Scientist: The target is a HEPN domain-containing protein from Halocatena: MDVCMPDSPSPPDPVIELELAYDALNEADVLRKQGGDRGAISRLYYACFHAAQAVLYDRGFDPQTHGTAIRWFGQEVVVPGDASEAAGSFFNEMYDLRTEADYKPPPTANVEALYVRTEVFIDDMAALLGADADTGEE

The starting antibody Fv, numbered sequentially along each chain, is: VH: EVQLVESGGGLVQPGGSLRLSCAASGFTSTIYYDTWVRQAPGKGLEWVSVIYFNGRTYYADSVKGRFTISRHNSKNTLFLQMNSLRAEDTAVYYCARTDIRKGATVWGQGTTVTVSS VL: DIQMTQSPSSLSASVGDRVTITCRASQSIGTNLNWYQQKPGKAPKLLIFAATRLQTGAPSRFSGSGSGTDFTLTISSLQPEDFATYYCQQTSSSSPRTFGQGTKLEIK

Co-folded model of the target and the binder:
């Protein structure tokens, strides 16, 4: 089922969603260091999903499905140039890899490289929410 | 080495106002939220208010409309403006910063507010 | 508001004991739960975040478990410096981020 499953029962809130993104990234780090590659890939996807959703929430979009979240990220964040084409492609790639990890034998993906790319993706999304080196803008 | 230092506590009459400050130093993260938590004498911890790195704020029902959380970016200082103070606001007030990337929280040592005639 | 109920309210134990403290949420909070230690006259100190993750610098004898509504803080071998009051806090909602009422751990 492609319905989004929130990790929190709160209403749409960009900063809560960003917290969930970093939580998922940190969980993936634990899992990858323990050799749990399937679990790590799943958590890396959810890290990307929460980060993208944080930006979409900030822009007034509340996608109800993973497919809608991916499409709206492309339309509302990538097409305007706020995120790179590579970021949009990576979000799609992680969705596909999560699907493979859930239904098929272990993927051949380099989990450590995916972790680093996911961290960059989340940091880029945080920057779109106004995060910077000195705290929020006034 | 990270540090938070609260100041501005004191004795104030009911209905009065007081402004608490929390000076942050040594922090490198830009993705965080700051919280005020209070503890009445002999009681447990009570969450009061939070401000996120992007300026979003939230308040406990017990302080809504009376307290305002804010932040001064250039001084890396958190504030709590407390108006219409009541006896039940008497507490030690702590500030805390949570690094969203790491999930780590650092606390200040607290400042005491006493609301009494 | 999400209510957090800790159990027990107080606990007596000896150095070297294994100690468990529980926290129950009135509704599911996933893993959005922190554990804090507070000694008399001192600020609280974060021990565990995200239900299971040990804060940098916290002793490895502390561990957290649970998800949903039921959570446990465990001290594997109690040390003299562990006698304190412990609080859980739900972090699932941006307002309020409710604390449990506390568990006082005393020397037997």

Colleague: All structures and binding effects here are predicted from modelled interfaces, not measured.

Scientist: Light N32 grazes target L20 and D23. Does N32L improve predicted binding?

Colleague: Yes, and it becomes the running best. Leucine packs against target D23, though light S92 loses a backbone hydrogen bond to target S8. Closer packing probably outweighs that loss.

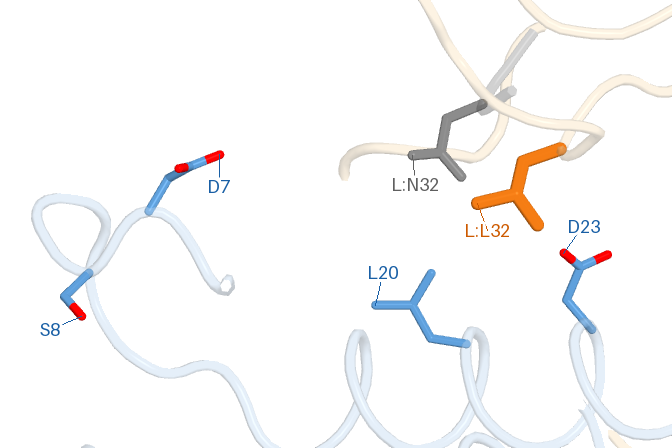
Light N32L near target L20 and D23, with the old side chain gray, the new one orange and target residues blue. Throughout, dashed lines are the polar contacts of just the one model drawn; only those that persist from model to model count as bonds in the text.

Scientist: Heavy I100 packs against target E19 and Y22. Does I100L sacrifice binding strength?

Colleague: Yes, predicted strength drops. Leucine keeps both partners, but light S94 loses its hold on target D13 and I16. The different branching may subtly reseat the antibody.

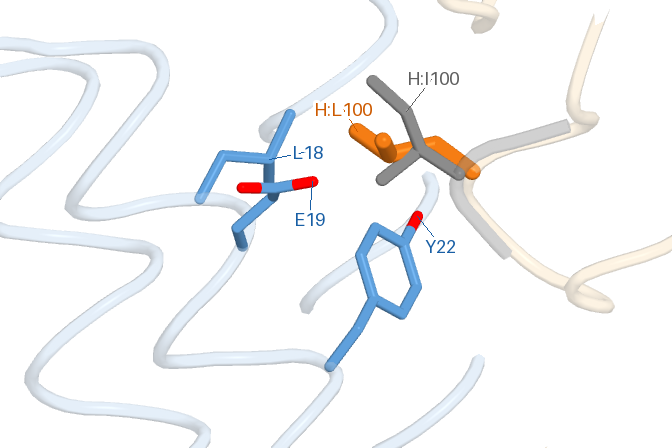
Heavy I100L beside target L18, E19 and Y22.

Scientist: Heavy I31 rests on target A126, and heavy Y52 on target V15. How does the I31E, Y52W variant compare with the running best?

Colleague: Its predicted affinity falls short. Tryptophan adds contact with target I16, but glutamate sits near the like-charged target D123. Repulsion is plausible, though the pair doesn't isolate it.

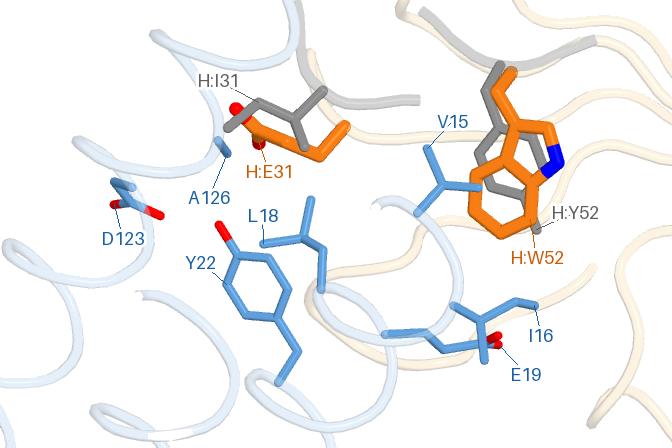
Heavy I31E and Y52W with target V15, I16, D123 and A126.

Scientist: Heavy R101 packs on target Y22 and forms salt bridges with E119 and D123; light S93 skims target I16. With heavy R101Y and light S93I, should we expect improvement?

Colleague: No, expect a steep decline, with no reliable binding arrangement. Tyrosine cannot replace those salt bridges, which may explain it, although the isoleucine could contribute.

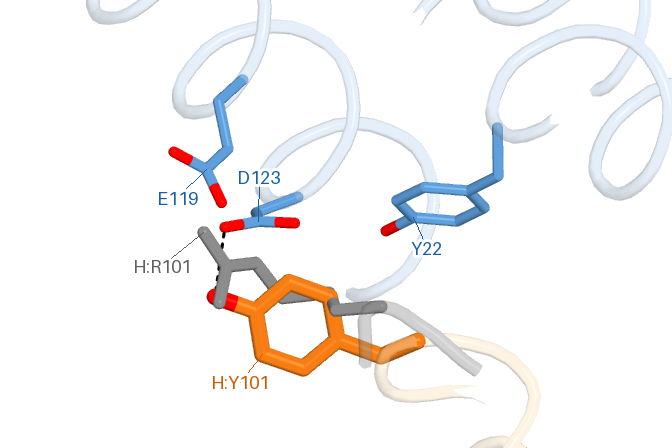
Heavy R101Y near target Y22, E119 and D123.

Scientist: Light S94 hydrogen-bonds to target D13 and packs on I16, while heavy I100 lies against target E19 and Y22. Light S94F with heavy I100L: keep, cut, or indifferent?

Colleague: Cut; predicted binding worsens. Both retain their packing, but phenylalanine cannot make the hydrogen bond. Since I100L is unfavourable alone, the phenylalanine's share is unclear.

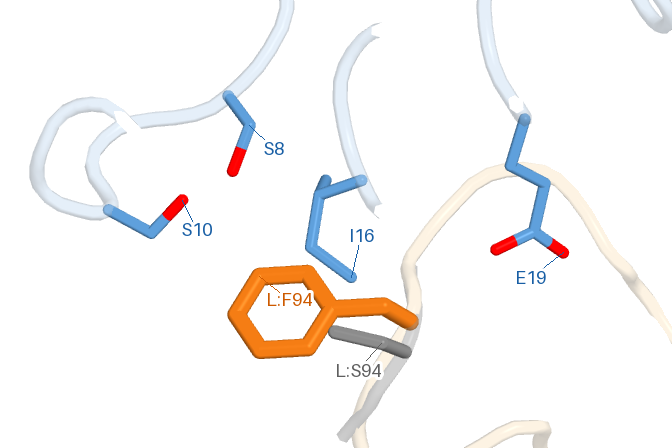
Light S94F near target S10, I16 and E19, with the old binder laid onto the new pose.

Scientist: Is complex formation favoured or disfavoured by light S94Y alone, replacing that same serine at target D13 and I16?

Colleague: Disfavoured, in the prediction. Tyrosine packs against target D13 without the hydrogen bond, and the antibody shifts. The site seems to suit a small hydrogen-bond donor.

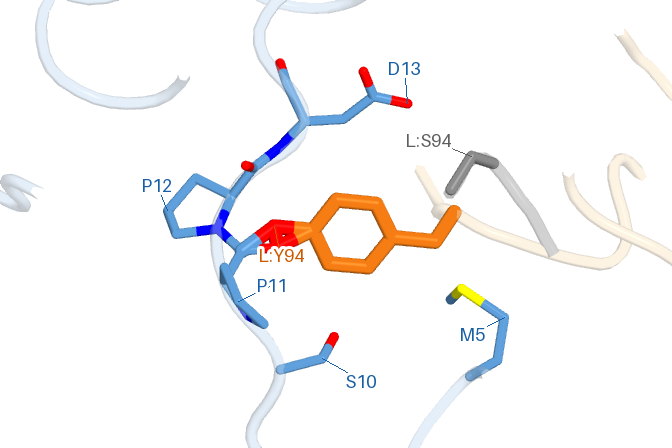
Light S94Y near target P11, P12 and D13, with the old binder laid onto the new pose.

Scientist: Heavy F53 packs on target L18 and L129, and light R97 forms a salt bridge with target E19. Do heavy F53E and light R97Q improve binding?

Colleague: No, predicted binding is far worse, and no convincing complex emerges. One mutation puts a charge on a hydrophobic patch and the other removes a charge pair; either could be responsible.

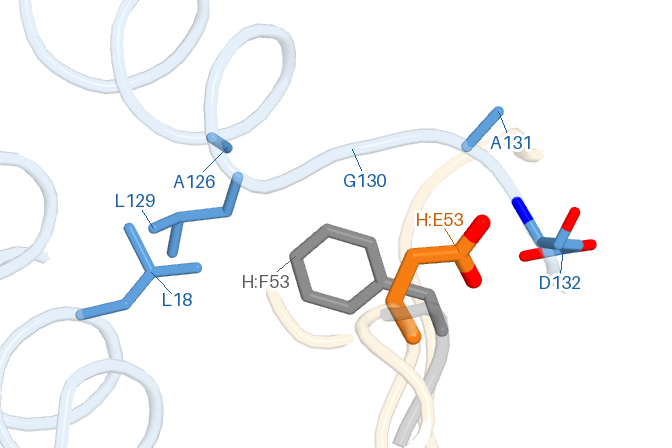
Heavy F53E near target L18, A126 and L129, with the variant laid onto the earlier design's pose.

Scientist: Heavy Y33 brushes target E19, heavy Y52 packs on target V15, and light G30 has no steady partner. Do heavy Y33F, heavy Y52W and light G30Y sacrifice strength?

Colleague: No, predicted strength improves, and all three join the running best. Phenylalanine still only brushes target E19, but tryptophan covers target V15, I16 and E19, and the new tyrosine reaches target D7, S8 and P9. The antibody shifts, costing heavy Y58 its hydrogen bond to target D13. Broader aromatic packing probably helps, though no single mutation can take the credit.

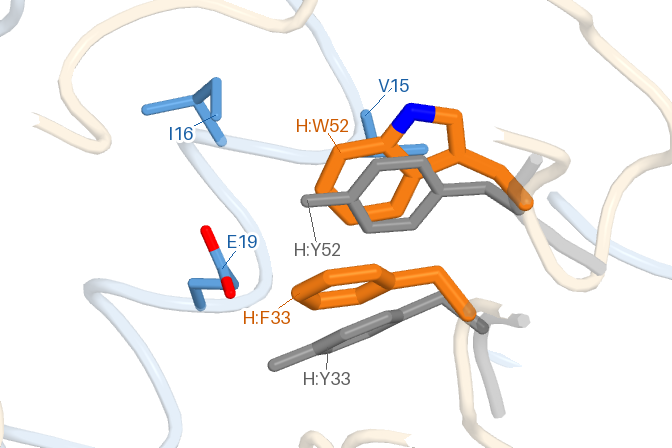
Heavy Y33F and Y52W beside target V15, I16 and E19.

Scientist: Heavy F33 grazes target E19, light T91 grazes target I16 and E19, and light R53 forms a salt bridge with target D23. How do heavy F33E, light T91I and light R53Y compare with the running best?

Colleague: They fall far short in predicted affinity, leaving the complex poorly defined. Adding a negative charge and removing a positive one probably both suit this acidic helix badly, but the effects can't be separated.

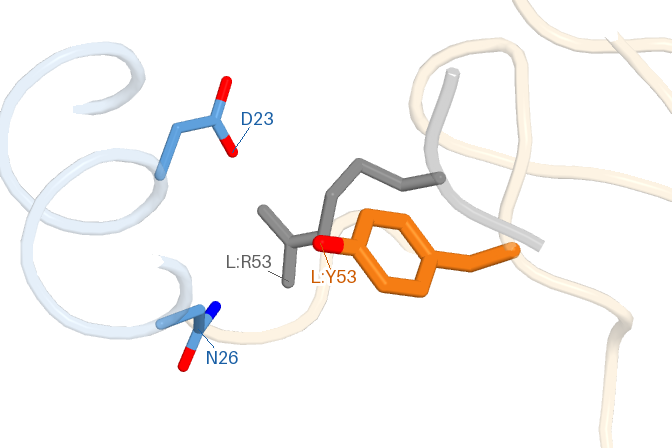
Light R53Y near target D23 and N26.

Scientist: Heavy N54 lightly touches target V15, L129, G130 and A133, and light S92 skims target P9 and I16. Should we expect improvement from heavy N54M with light S92W?

Colleague: Yes, improvement is expected, and both carry forward. Methionine packs on target V15, L129 and A133, a hydrophobic patch that plausibly suits its flexible, nonpolar chain. Tryptophan covers target D7, S8 and P9, partly taking over from light Y30. Heavy Y58 also regains its hydrogen bond to target D13.

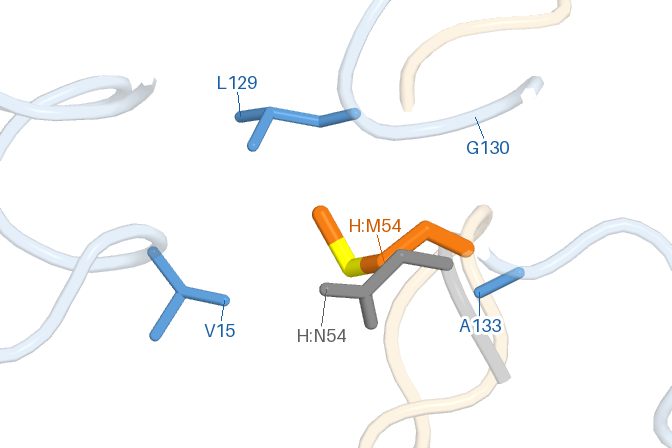
Heavy N54M among target V15, L129, G130 and A133.

Scientist: Heavy I31 packs on target Y22 and A126, and heavy W52 on target V15 and E19. Heavy R101 contacts target Y22, N26, E119 and D123. What's your call on I31M, W52R and R101S together?

Colleague: Cut; predicted binding worsens sharply, without a dependable pose. Losing both the aromatic ring and the arginine's salt bridges is a likely cause, though the three mutations are confounded.

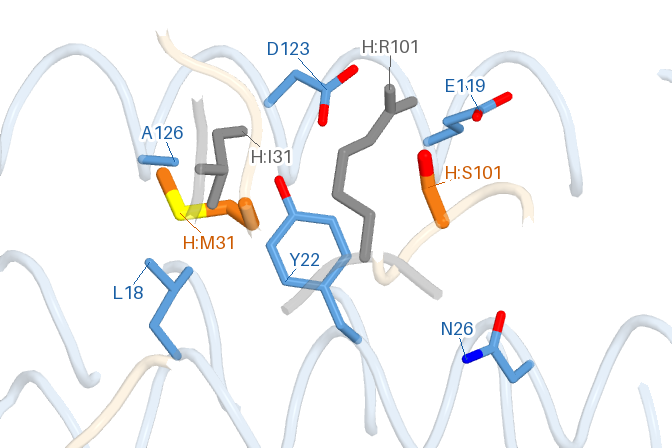
Heavy I31M and R101S near target Y22, E119, D123 and A126.

Scientist: Heavy Y58 and light S94 both hydrogen-bond to target D13, and pack on target V15 and I16, respectively. Do heavy Y58E and light S94R favour complex formation?

Colleague: It is strongly disfavoured in the model. Arginine gains a salt bridge with target D13, but glutamate finds no steady partner, perhaps repelled by that aspartate. The new charge pair apparently cannot offset the losses.

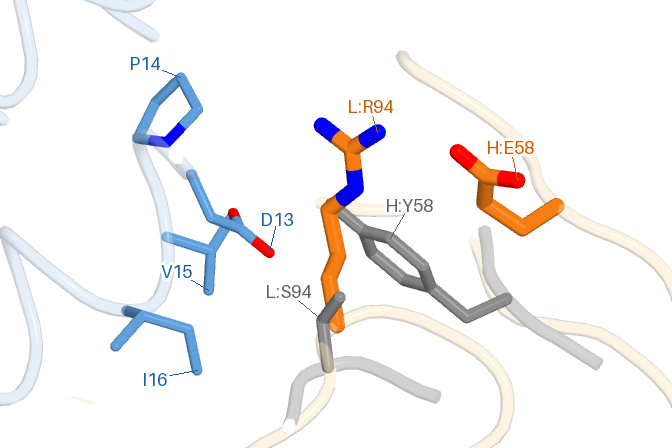
Heavy Y58E and light S94R around target D13, V15 and I16.

Scientist: Light L32 now packs on target L20, and light S93 grazes target I16. Do L32F and S93E improve binding?

Colleague: No, predicted binding is much worse. Their own contacts hardly change, yet heavy Y58 lets go of target D13 and V15. Extra bulk or negative charge may disturb the fit; the local contacts don't settle it.

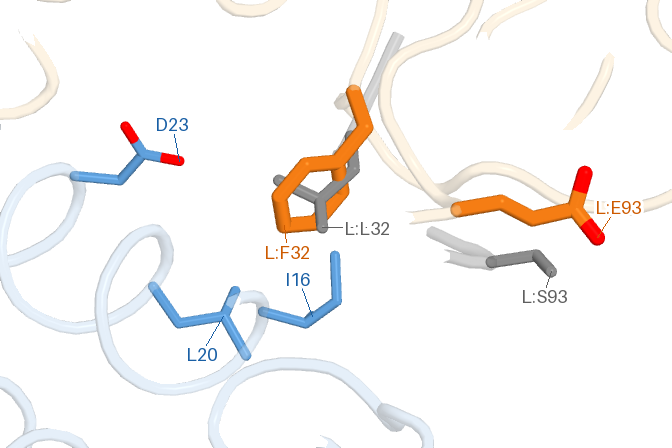
Light L32F and S93E near target I16, L20 and D23.

Scientist: Does heavy I31A, trimming the side chain that rests on target Y22 and A126, sacrifice strength?

Colleague: Yes, predicted strength declines. Alanine only grazes target Y22, and some packing elsewhere is lost. It is probably too short to span the two helices.

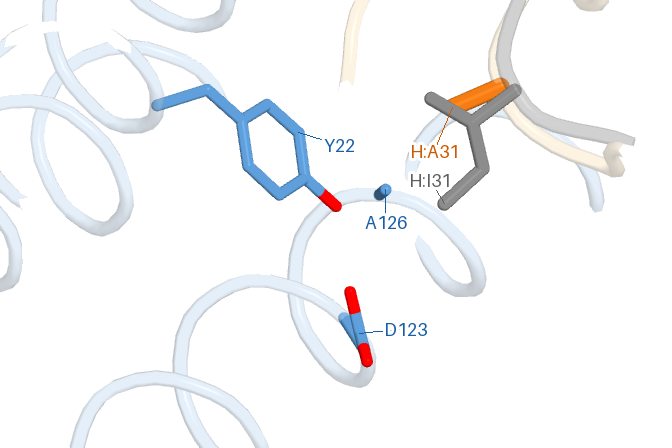
Heavy I31A beside target Y22, D123 and A126.

Scientist: Heavy Y58 holds target D13 and V15. Light Y30 and L32 pack on target L20, with the tyrosine also hydrogen-bonding to target R43. How do heavy Y58W, light Y30P and light L32F compare with the running best?

Colleague: Predicted affinity falls well short. Phenylalanine stays on target L20, but tryptophan merely brushes target V15 and proline makes no lasting contact. Losing both tyrosines' hydrogen bonds and packing may account for much of it.

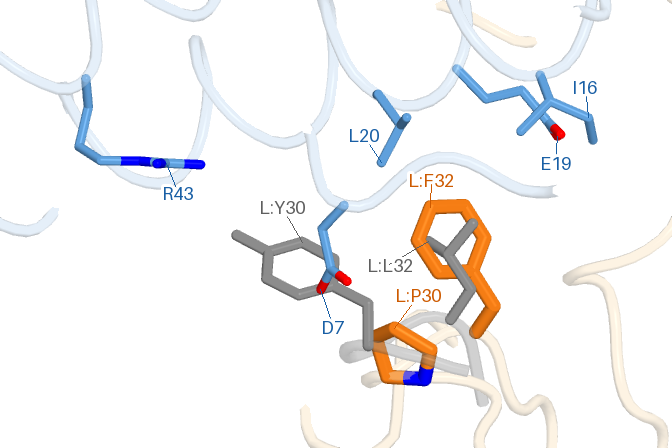
Light Y30P and L32F near target L20 and R43.

Scientist: Heavy M54 covers target V15, L129 and A133, and light S94 holds target D13 and I16. Should heavy M54N with light S94L improve things?

Colleague: No, expect a large decline. Asparagine retains only target A133, while leucine packs on target D13, V15 and I16 without a hydrogen bond. Both losses could matter.

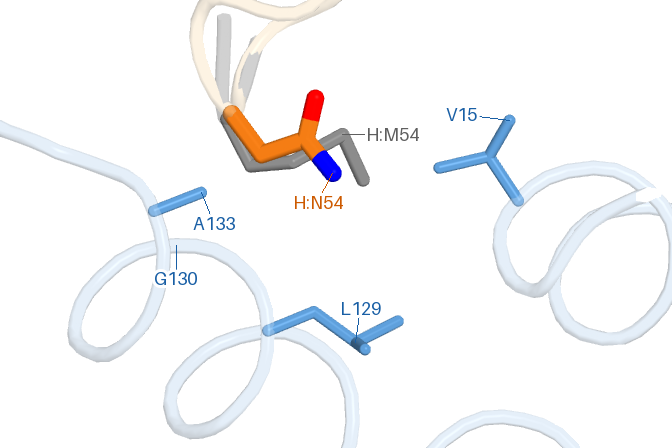
Heavy M54N near target V15, L129 and A133.

Scientist: Heavy I31 sits on target Y22 and A126, light S94 holds target D13 and I16, and heavy A104 has no steady partner. Keep or cut heavy I31A, heavy A104R and light S94A?

Colleague: Cut; predicted binding is far worse. Both alanines scarcely reach the target, and arginine gains no stable contact. The positive charge seems to need a partner within reach.

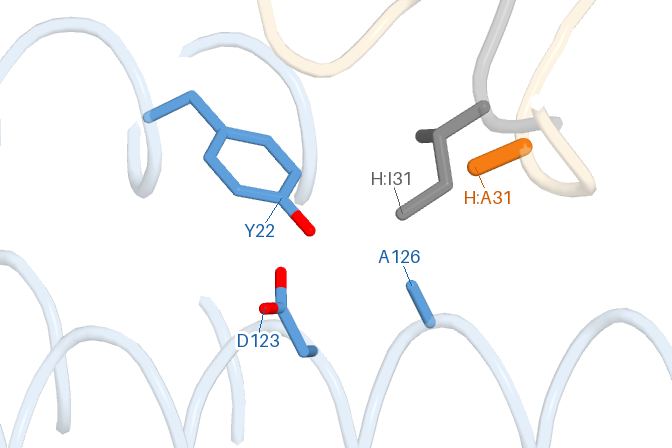
Heavy I31A near target Y22, D123 and A126.

Scientist: Which design is best overall?

Colleague: The one carrying heavy Y33F, Y52W and N54M with light G30Y, N32L and S92W. Its modelled interface is confident, and it is predicted to bind far better than the start: VH: EVQLVESGGGLVQPGGSLRLSCAASGFTSTIYFDTWVRQAPGKGLEWVSVIWFMGRTYYADSVKGRFTISRHNSKNTLFLQMNSLRAEDTAVYYCARTDIRKGATVWGQGTTVTVSS VL: DIQMTQSPSSLSASVGDRVTITCRASQSIYTLLNWYQQKPGKAPKLLIFAATRLQTGAPSRFSGSGSGTDFTLTISSLQPEDFATYYCQQTWSSSPRTFGQGTKLEIK

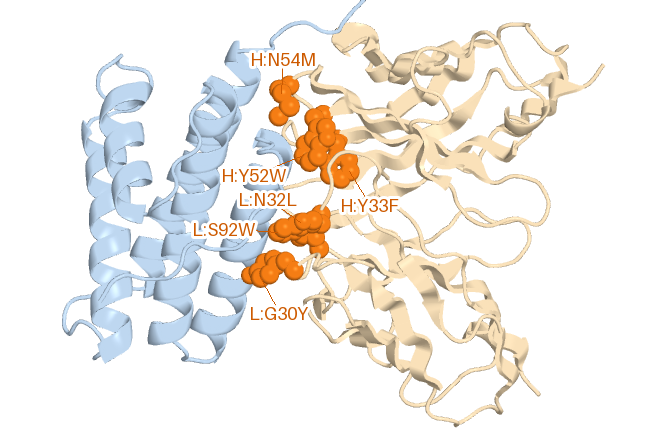
The final complex, with the target pale blue, the binder pale orange and the side chains that differ from the start as orange spheres.

Scientist: So what does this target want from a binder?

Colleague: The predictions favour positive charges placed against its acidic helices: heavy R101 at target E119 and D123, light R53 at target D23 and E27, and light R97 at target E19.

They also favour well-fitted hydrophobic packing: isoleucines at heavy 31 and 100 around target Y22, and heavy W52, F53 and M54 across target V15, L18, A126 and L129. Light Y30 and L32 cover target L20, and light W92 covers target D7 to P9. Target D13 is best served by hydrogen bonds from heavy Y58 and the small light S94.

Avoid adding glutamates, removing those arginines, replacing light S94 or shrinking heavy I31. Much of that evidence comes from combined mutations, but every predicted gain involves larger or more hydrophobic side chains at loosely engaged positions.